# Mutating a minibinder against a DUF3768 protein

The surface this binder covered lies on a DUF3768 domain-containing protein from Stappiaceae. It combines helices and loops, with hydrophobic side chains among acidic and basic ones. The 66-residue minibinder lay across it with two helices.

Target sequence: MPDDDDYKMTPEALALLIGLKPSRERPRQYIVENVPDEERPEAIAQINDIFRNTLIGGRAFITQGIQALPEEDQAKIVDAVRTFRDFRKGDDPHGERDFGWFMFGTEKIYWKIDYYEDDQMEAGAEDPLVPKTYRVLTIMTGEEY

Starting binder: SKEELKAEIKRLSERFKELAKELNKYLEEYFETGSEEAYEKMFETAEEMKEVLAKLMEAREKYIAQ

The predicted pose of the binder on its target:
């Protein structure tokens, strides 16, 4: 599997996917700090959408409550999280699309994205727009939320 | 059908991975050489990836509705 790392999307590739451009003078730089404040929530939300769909830029956990369900139901729940669109202001007041919930049968399913400085998950990231930010998706039951 | 959607999801997922490899290649070529062709290919590849992702989301939504 020598080419598996070729599938990885670098932070720079992820930035490009959401419309940020590299500097032509200093090509390895992206001017993230120049994103206007009013545009930052949507930029963060677009990265979160890509991450939720692909897991590029982080990893996912499912909790014990989800793991207790039949394997087919677990798969359906994960797919429902990947395709989630029902963002309401009460649940997403900043427009960053980093939290949601839905009913799966009689179960309330919650999901959220947390931001860390790296994959050790020891320190929270301050700026989720910075492409190197490590994202963690957690899917859980209502009792576990 | 559910089986057709499942196959489409798999196809789109694999296509997205292929494009990610291409994007990484063009990005590194641009960073290393400043190649104008690589620069253009970066944006073309990224645009196709966005299209594939939109189709992938649509296929997943149809799949869970069945």
């Amino acid at each position: 599997m020598p080419d598996d790392d070729d599938y990885k999307m670098t932070p720079e590739a992820l930035a490009l996917l959401i419309g940020l451009k590299p500097s032509r003078e200093r090509p390895r730089q992206y001017i993230v700090e120049n994103v206007p404040d009013e545009e930052r929530p949507e930029a963060i939300a677009q990265i979160n959408d890509i991450f939720r769909n692909t897991l590029i830029g982080g990893r996912a956990f499912i909790t014990q409550g989800i793991q207790a369900l039949p394997e087919e139901d677990q798969a359906k729940i994960v797919d429902a999280v990947r395709t989630f669109r029902d963002f309401r202001k009460g649940d997403d007041p900043h427009g960053e699309r980093d939290f949601g919930w839905f009913m799966f049968g009689t179960e309330k399913i919650y999901w959220k994205i947390d931001y860390y400085e790296d994959d050790q998950m020891e320190a929270g990231a301050e700026d989720p727009l910075v492409p190197k930010t490590y994202r963690v998706l957690t899917i859980m039951t209502g009792e576990e939320y | 059908s559910k089986e057709e959607l499942k196959a489409e999801i798999k196809r789109l997922s694999e296509r997205f991975k292929e494009l990610a490899k291409e994007l990484n290649k063009y990005l590194e070529e641009y960073f290393e050489t400043g190649s104008e062709e690589a620069y253009e290919k970066m944006f073309e590849t990224a645009e196709e990836m966005k299209e594939v992702l939109a189709k992938l989301m649509e296929a997943r939504e149809k799949y869970i509705a069945q």

All structures and effects here came from computational prediction, not measurement. Each trial was compared with the reference, meaning the best design up to that point, initially the starting binder.

## 1. Met57→Gln

Met57→Gln left predicted binding about the same. On helix 2, methionine had rested against target Asn53, whereas glutamine leaned on Thr83 and hydrogen-bonded to its backbone. That bond may have offset the lost packing.

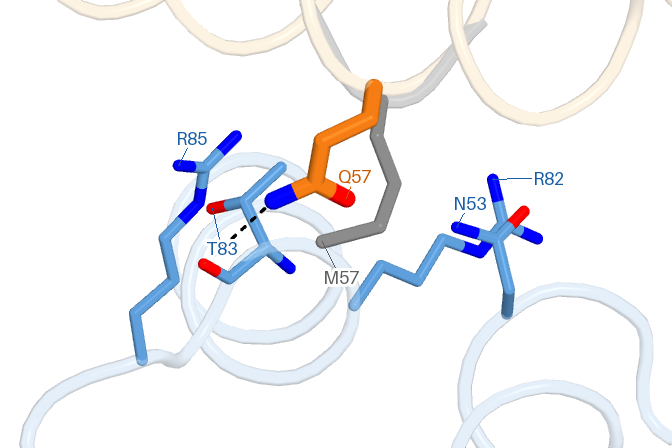
Met57→Gln near target Asn53 and Thr83, with the old side chain gray, the new one orange and target residues blue. Only one of the repeated predictions is pictured each time, with dashes for its possible hydrogen bonds; the text follows the consensus of the predictions, so the two can differ.

## 2. Phe43→Leu

Phe43→Leu was predicted to be harmless. The helix 2 ring had packed against target Leu16 and Lys21, which the smaller leucine only grazed. Hydrogen bonds appeared elsewhere, from binder Asn24 and Arg60, and may have compensated.

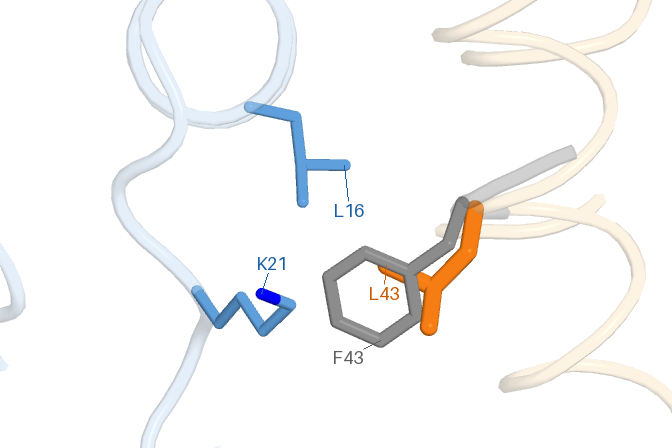
Phe43→Leu beside target Leu16 and Lys21.

## 3. Tyr63→Leu

By the model, Tyr63→Leu made the design neither more nor less likely to bind. Both side chains, near the end of helix 2, only brushed target Asp79, so little direct contact changed.

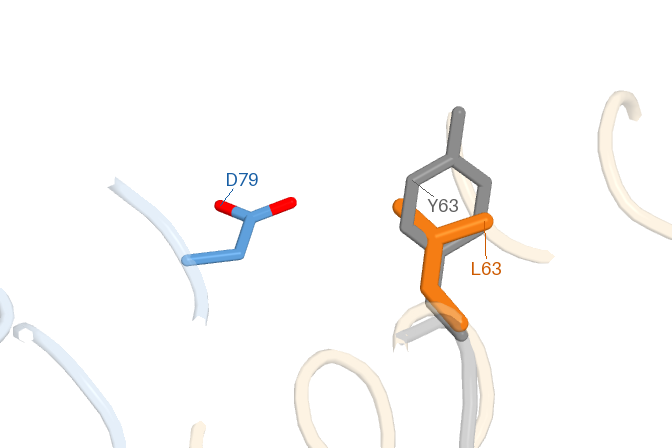
Tyr63→Leu beside target Asp79.

## 4. Asn24→Arg

Asn24→Arg was computed to be neutral. On helix 1, asparagine had hydrogen-bonded to the backbone of target Lys8. The longer arginine reached the backbone of Asp5 and Asp6 instead and lay against Asp6, apparently an even exchange.

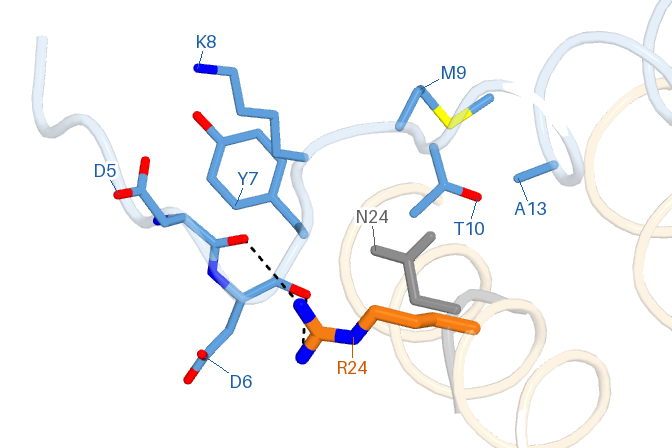
Asn24→Arg with target Asp5, Asp6 and Lys8.

## 5. Tyr30→Gln

Tyr30→Gln was expected neither to help nor to hurt. The helix 1 tyrosine had hardly reached target Arg24, and glutamine made similarly faint contact with Arg24 and Pro27. There was probably little to lose.

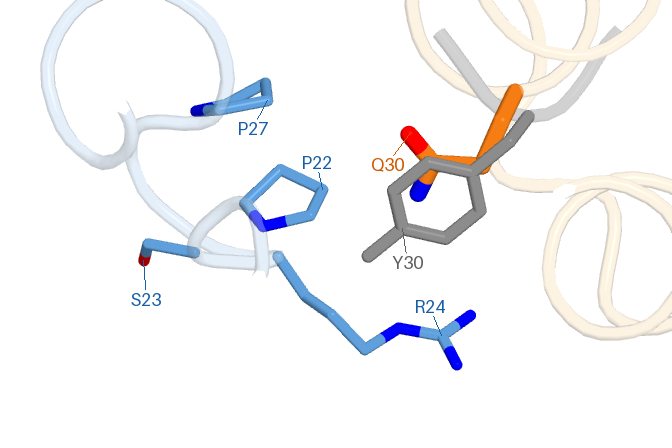
Tyr30→Gln near target Arg24 and Pro27.

## 6. Leu27→Met

Predicted binding was essentially unchanged by Leu27→Met. Methionine kept this helix 1 position's packing on target Glu12 and Ala13 and extended it to Leu16. Either hydrophobic side chain seemed adequate.

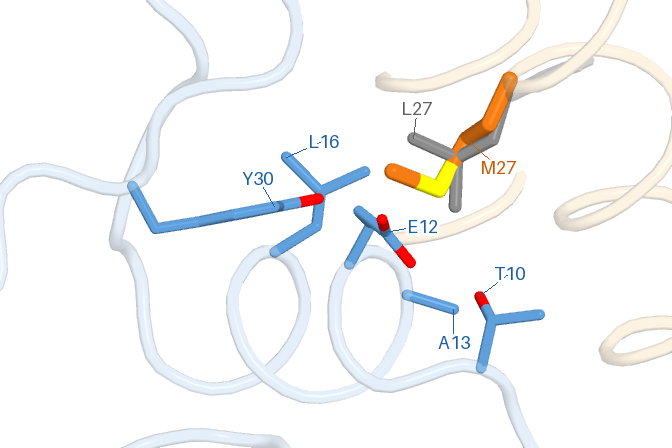
Leu27→Met against target Glu12, Ala13 and Leu16.

## 7. Ile64→Arg

Ile64→Arg was predicted to be harmless. At the end of helix 2, packing shifted from target Asp79 to Ala80. Arginine formed no salt bridge with the nearby aspartate, so its charge found no evident use.

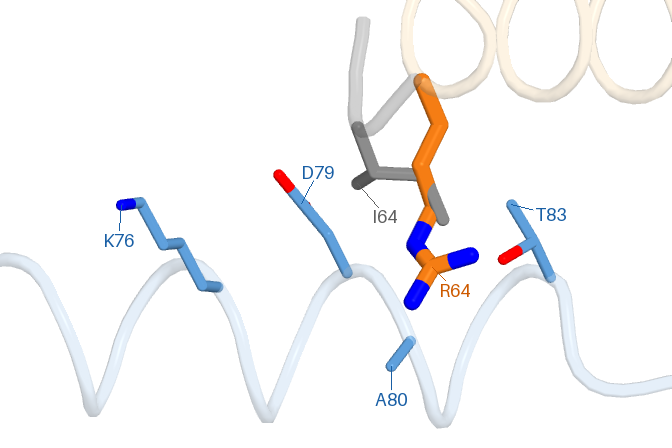
Ile64→Arg near target Asp79 and Ala80.

## 8. Glu61→Arg

The charge reversal Glu61→Arg was computed to be neutral. On helix 2, glutamate had packed against target Thr83 and Arg85 and formed a salt bridge with Arg85. Arginine kept the packing but put like charges together, which suggested that the salt bridge was dispensable.

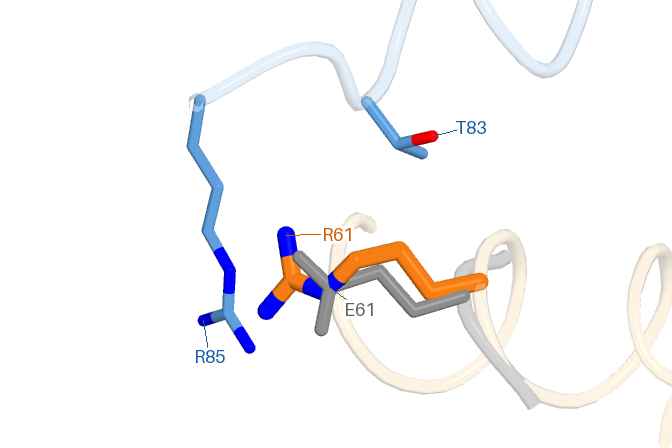
Glu61→Arg beside target Thr83 and Arg85.

## 9. Phe31→Glu

Phe31→Glu made no real difference to predicted binding. The helix 1 ring had covered target Glu12, Pro27 and Arg28. Glutamate retained only Arg28 and formed a salt bridge with it, while binder Glu28 lost its own bridge to that arginine. In effect, the ion pair changed hands.

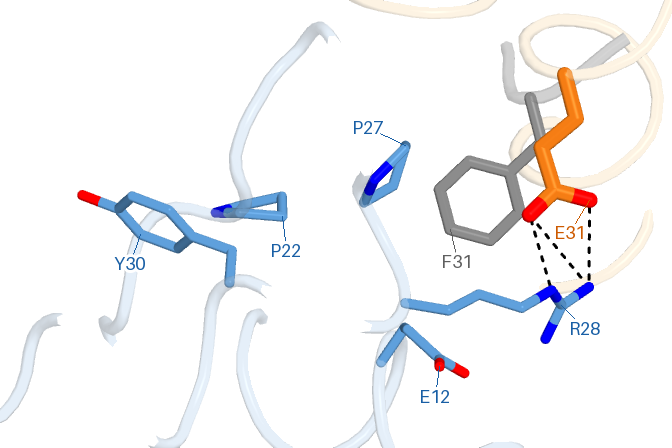
Phe31→Glu near target Glu12, Pro27 and Arg28.

## 10. Lys21→His

With Lys21→His, the design was about as likely to bind, by the model. The helix 1 lysine had lain along target Asp6 and Tyr7, while histidine just skimmed Tyr7. That packing appeared to contribute little.

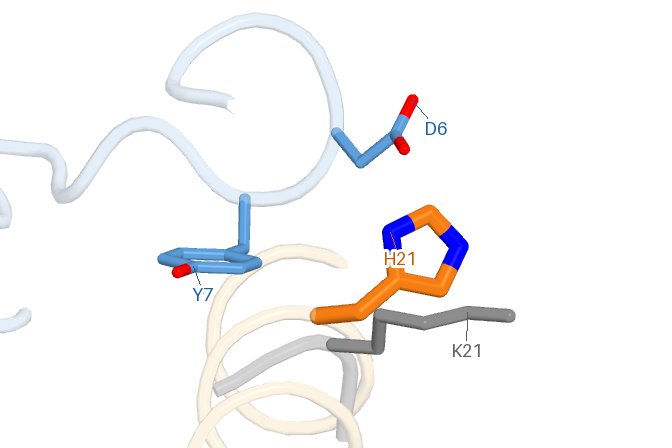
Lys21→His beside target Asp6 and Tyr7.

## 11. Tyr39→Phe

Tyr39→Phe was predicted to be harmless. Both rings packed against target Arg24 from helix 2, suggesting that the hydroxyl was unnecessary. The starting binder remained the reference.

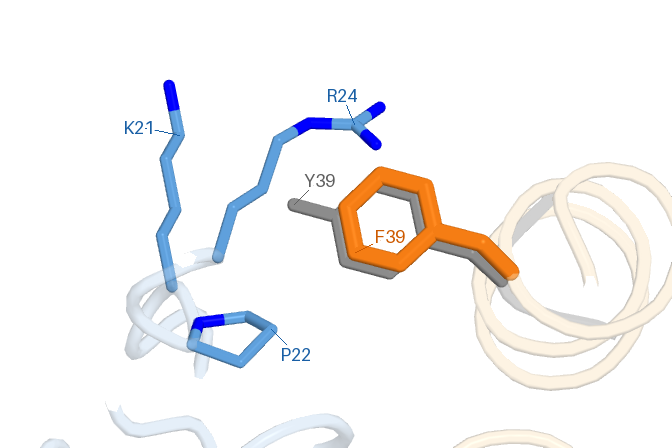
Tyr39→Phe against target Arg24.

## 12. Arg60→Ile

Arg60→Ile made predicted binding stronger. On helix 2, arginine had formed a salt bridge with target Asp79 and packed against Arg82 and Thr83, which placed it close to the positive charge of Arg82. Isoleucine simply packed against Asp79 and Thr83.

Relief of that repulsion, together with a compact hydrophobic contact, plausibly outweighed the lost salt bridge. The mutation was carried forward into a new reference.

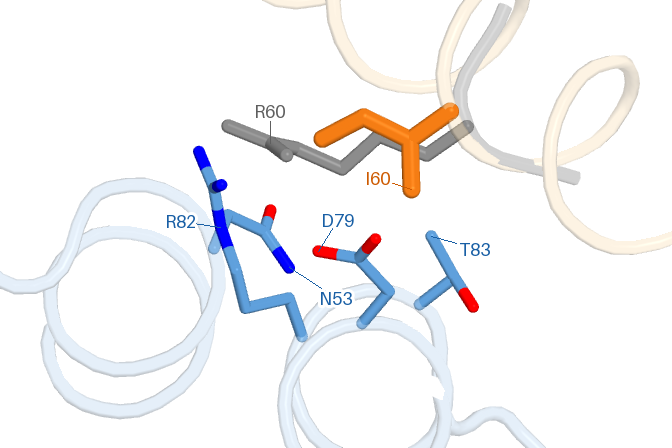
Arg60→Ile among target Asp79, Arg82 and Thr83.

## 13. Met57→Gln

On the Ile60 reference, Met57→Gln was predicted to be harmful. Methionine now touched both target Asn53 and Thr83. Glutamine kept only Thr83, without the backbone hydrogen bond it had made in trial 1. Lost packing with no compensating bond could explain why a previously neutral mutation now carried a cost, and Met57 stayed.

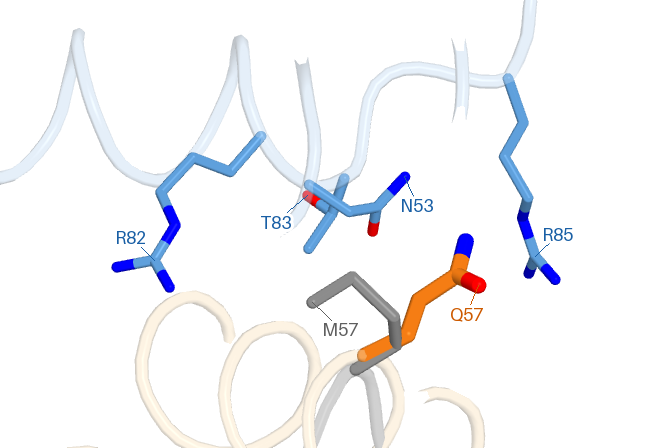
Met57→Gln near target Asn53 and Thr83.

## 14. Lys50→Glu

Predicted binding was much weaker with Lys50→Glu, and it was not kept. The helix 2 lysine had packed against target Leu17, which glutamate scarcely reached. That small contact change did not fully explain so large a drop. A carboxylate may be poorly suited to a position beside a hydrophobic residue on a target that is acidic overall.

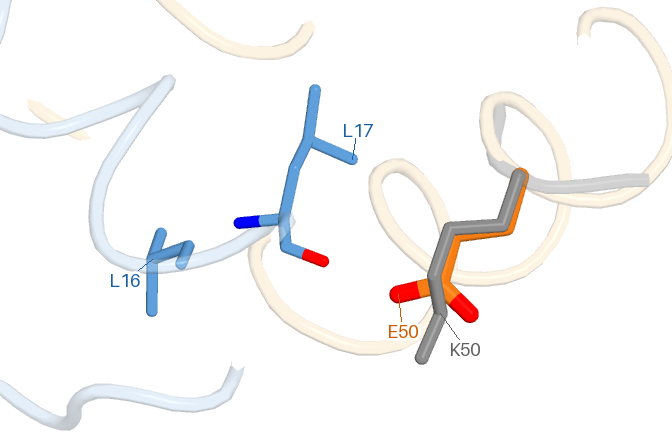
Lys50→Glu near target Leu16 and Leu17.

## 15. Lys50→His

Lys50→His was computed to be neutral. Histidine preserved the packing on target Leu17 and added a hydrogen bond to its backbone. Since histidine is mostly uncharged at neutral pH, this position seemed to require no positive charge, despite rejecting glutamate. The reference kept its lysine.

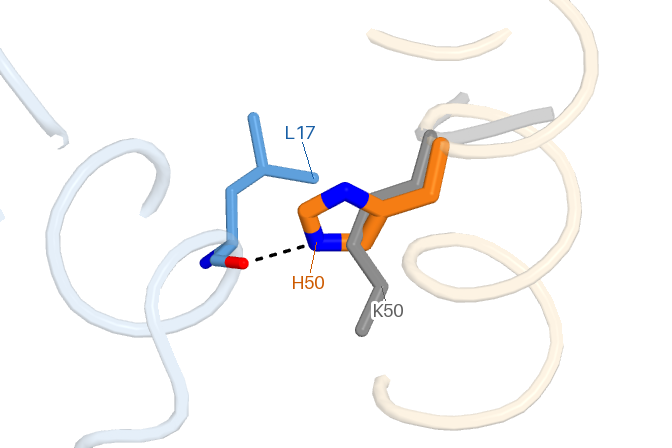
Lys50→His beside target Leu17.

## 16. Ser13→Thr

Ser13→Thr was expected to have little effect. On helix 1, serine had made marginal contact with target Arg82, and threonine only grazed Arg82 and Ile56. One extra methyl group apparently did too little to close the gap.

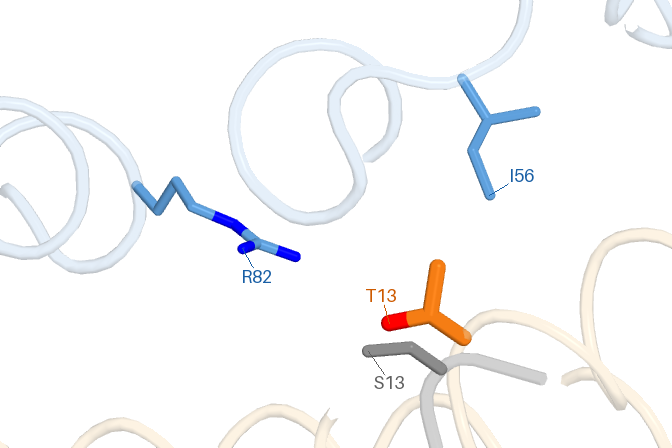
Ser13→Thr near target Ile56 and Arg82.

## 17. Tyr63→Leu

On the Ile60 reference, Tyr63→Leu was computed to be favorable, and it was carried forward. As in trial 3, both side chains only brushed target Asp79, so the local contacts did not explain the gain.

Elsewhere, the backbone of binder Ala20 gained a hydrogen bond to target Tyr7, and binder Lys50 lost its packing on target Leu17. The binder may have settled slightly differently once leucine sat a helical turn from Ile60.

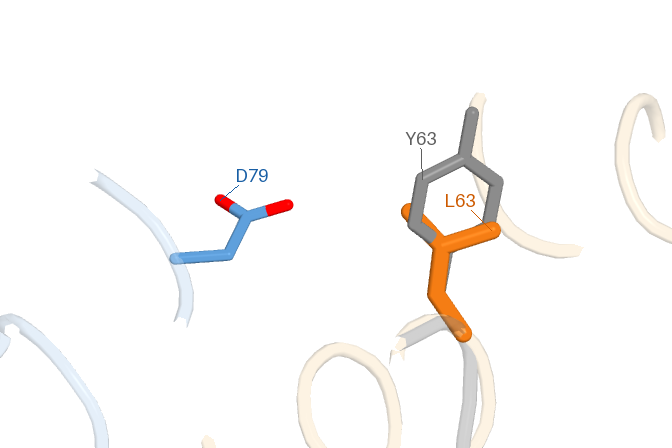
Tyr63→Leu beside target Asp79.

## 18. Glu61→Ser

Glu61→Ser made the design less likely to bind, by the model, so glutamate stayed. It had packed against target Thr83 and formed a salt bridge with Arg85, whereas serine lost the bridge and hardly reached Thr83. Binder Ala20 also lost its hydrogen bond to target Tyr7.

Arginine had been tolerated here in trial 8, albeit on the starting binder. Together, the results suggested that length and packing mattered more than charge.

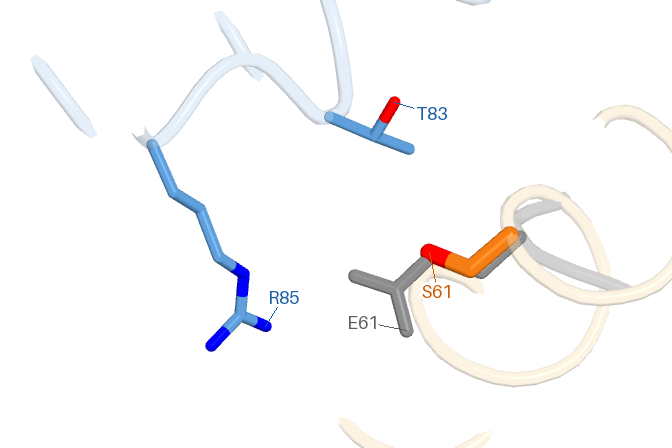
Glu61→Ser near target Thr83 and Arg85.

## 19. Ala20→Leu

Ala20→Leu made predicted binding much stronger, and it was kept. On helix 1, alanine had touched only target Tyr7, through packing and a backbone hydrogen bond. Leucine gave up that bond but packed against Tyr7, Lys8, Met9 and Ile56, probably filling a largely hydrophobic space that alanine had left open.

Its neighbors adjusted too. Binder Lys17 moved from target Ile56 to Tyr7, binder Lys21 gained contact with target Asp6, and binder Asn24 regained its hydrogen bond to the backbone of target Lys8.

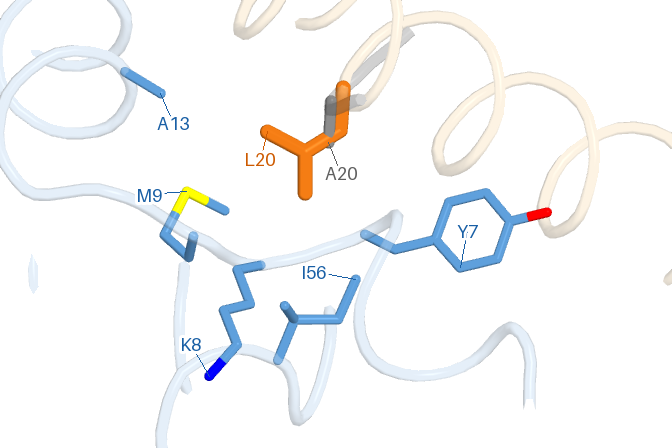
Ala20→Leu among target Tyr7, Lys8, Met9 and Ile56.

## The final design and what the target wants

The best design was Ala20→Leu/Arg60→Ile/Tyr63→Leu. Its predicted binding was much stronger than that of the starting binder, and its interface was modelled with confidence.

Final binder: SKEELKAEIKRLSERFKELLKELNKYLEEYFETGSEEAYEKMFETAEEMKEVLAKLMEAIEKLIAQ

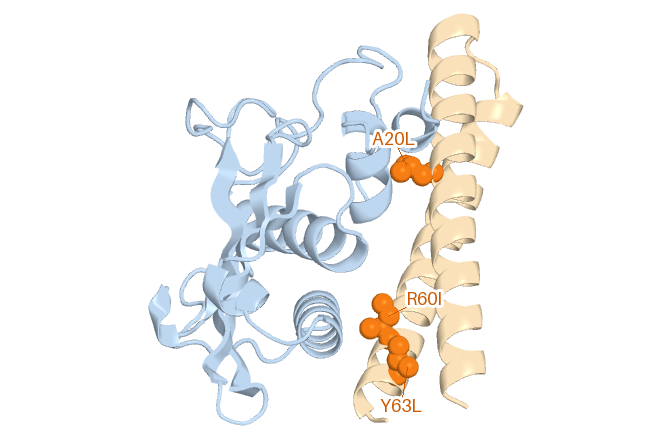
The final complex, with the target pale blue, the binder pale orange and the side chains that differ from the start as orange spheres.

The predictions favored hydrophobic side chains large enough to reach the target, above all leucine at binder position 20, which joined Phe16 against target Met9 and Ile56. Binder Leu23, Leu27, Met42, Phe43, Ala46 and Met49 covered the patch formed by target Ala13, Leu16 and Leu17. Of these, only positions 27 and 43 were varied, and each accepted another hydrophobic residue.

Around target Thr83, the predictions favored isoleucine at binder position 60, methionine at 57 and a long side chain of either charge at 61. Leucine at 63 was expected to help only once Ile60 was present. Binder positions 21, 24, 30, 31, 39 and 64 tolerated the substitutions tried, without gaining from them.

The choices to avoid, by the model, were glutamate at binder position 50, serine at 61, glutamine at 57 alongside Ile60, and arginine at 60 next to target Arg82. Overall, the predictions rewarded well-placed hydrophobic packing more than added hydrogen bonds or salt bridges.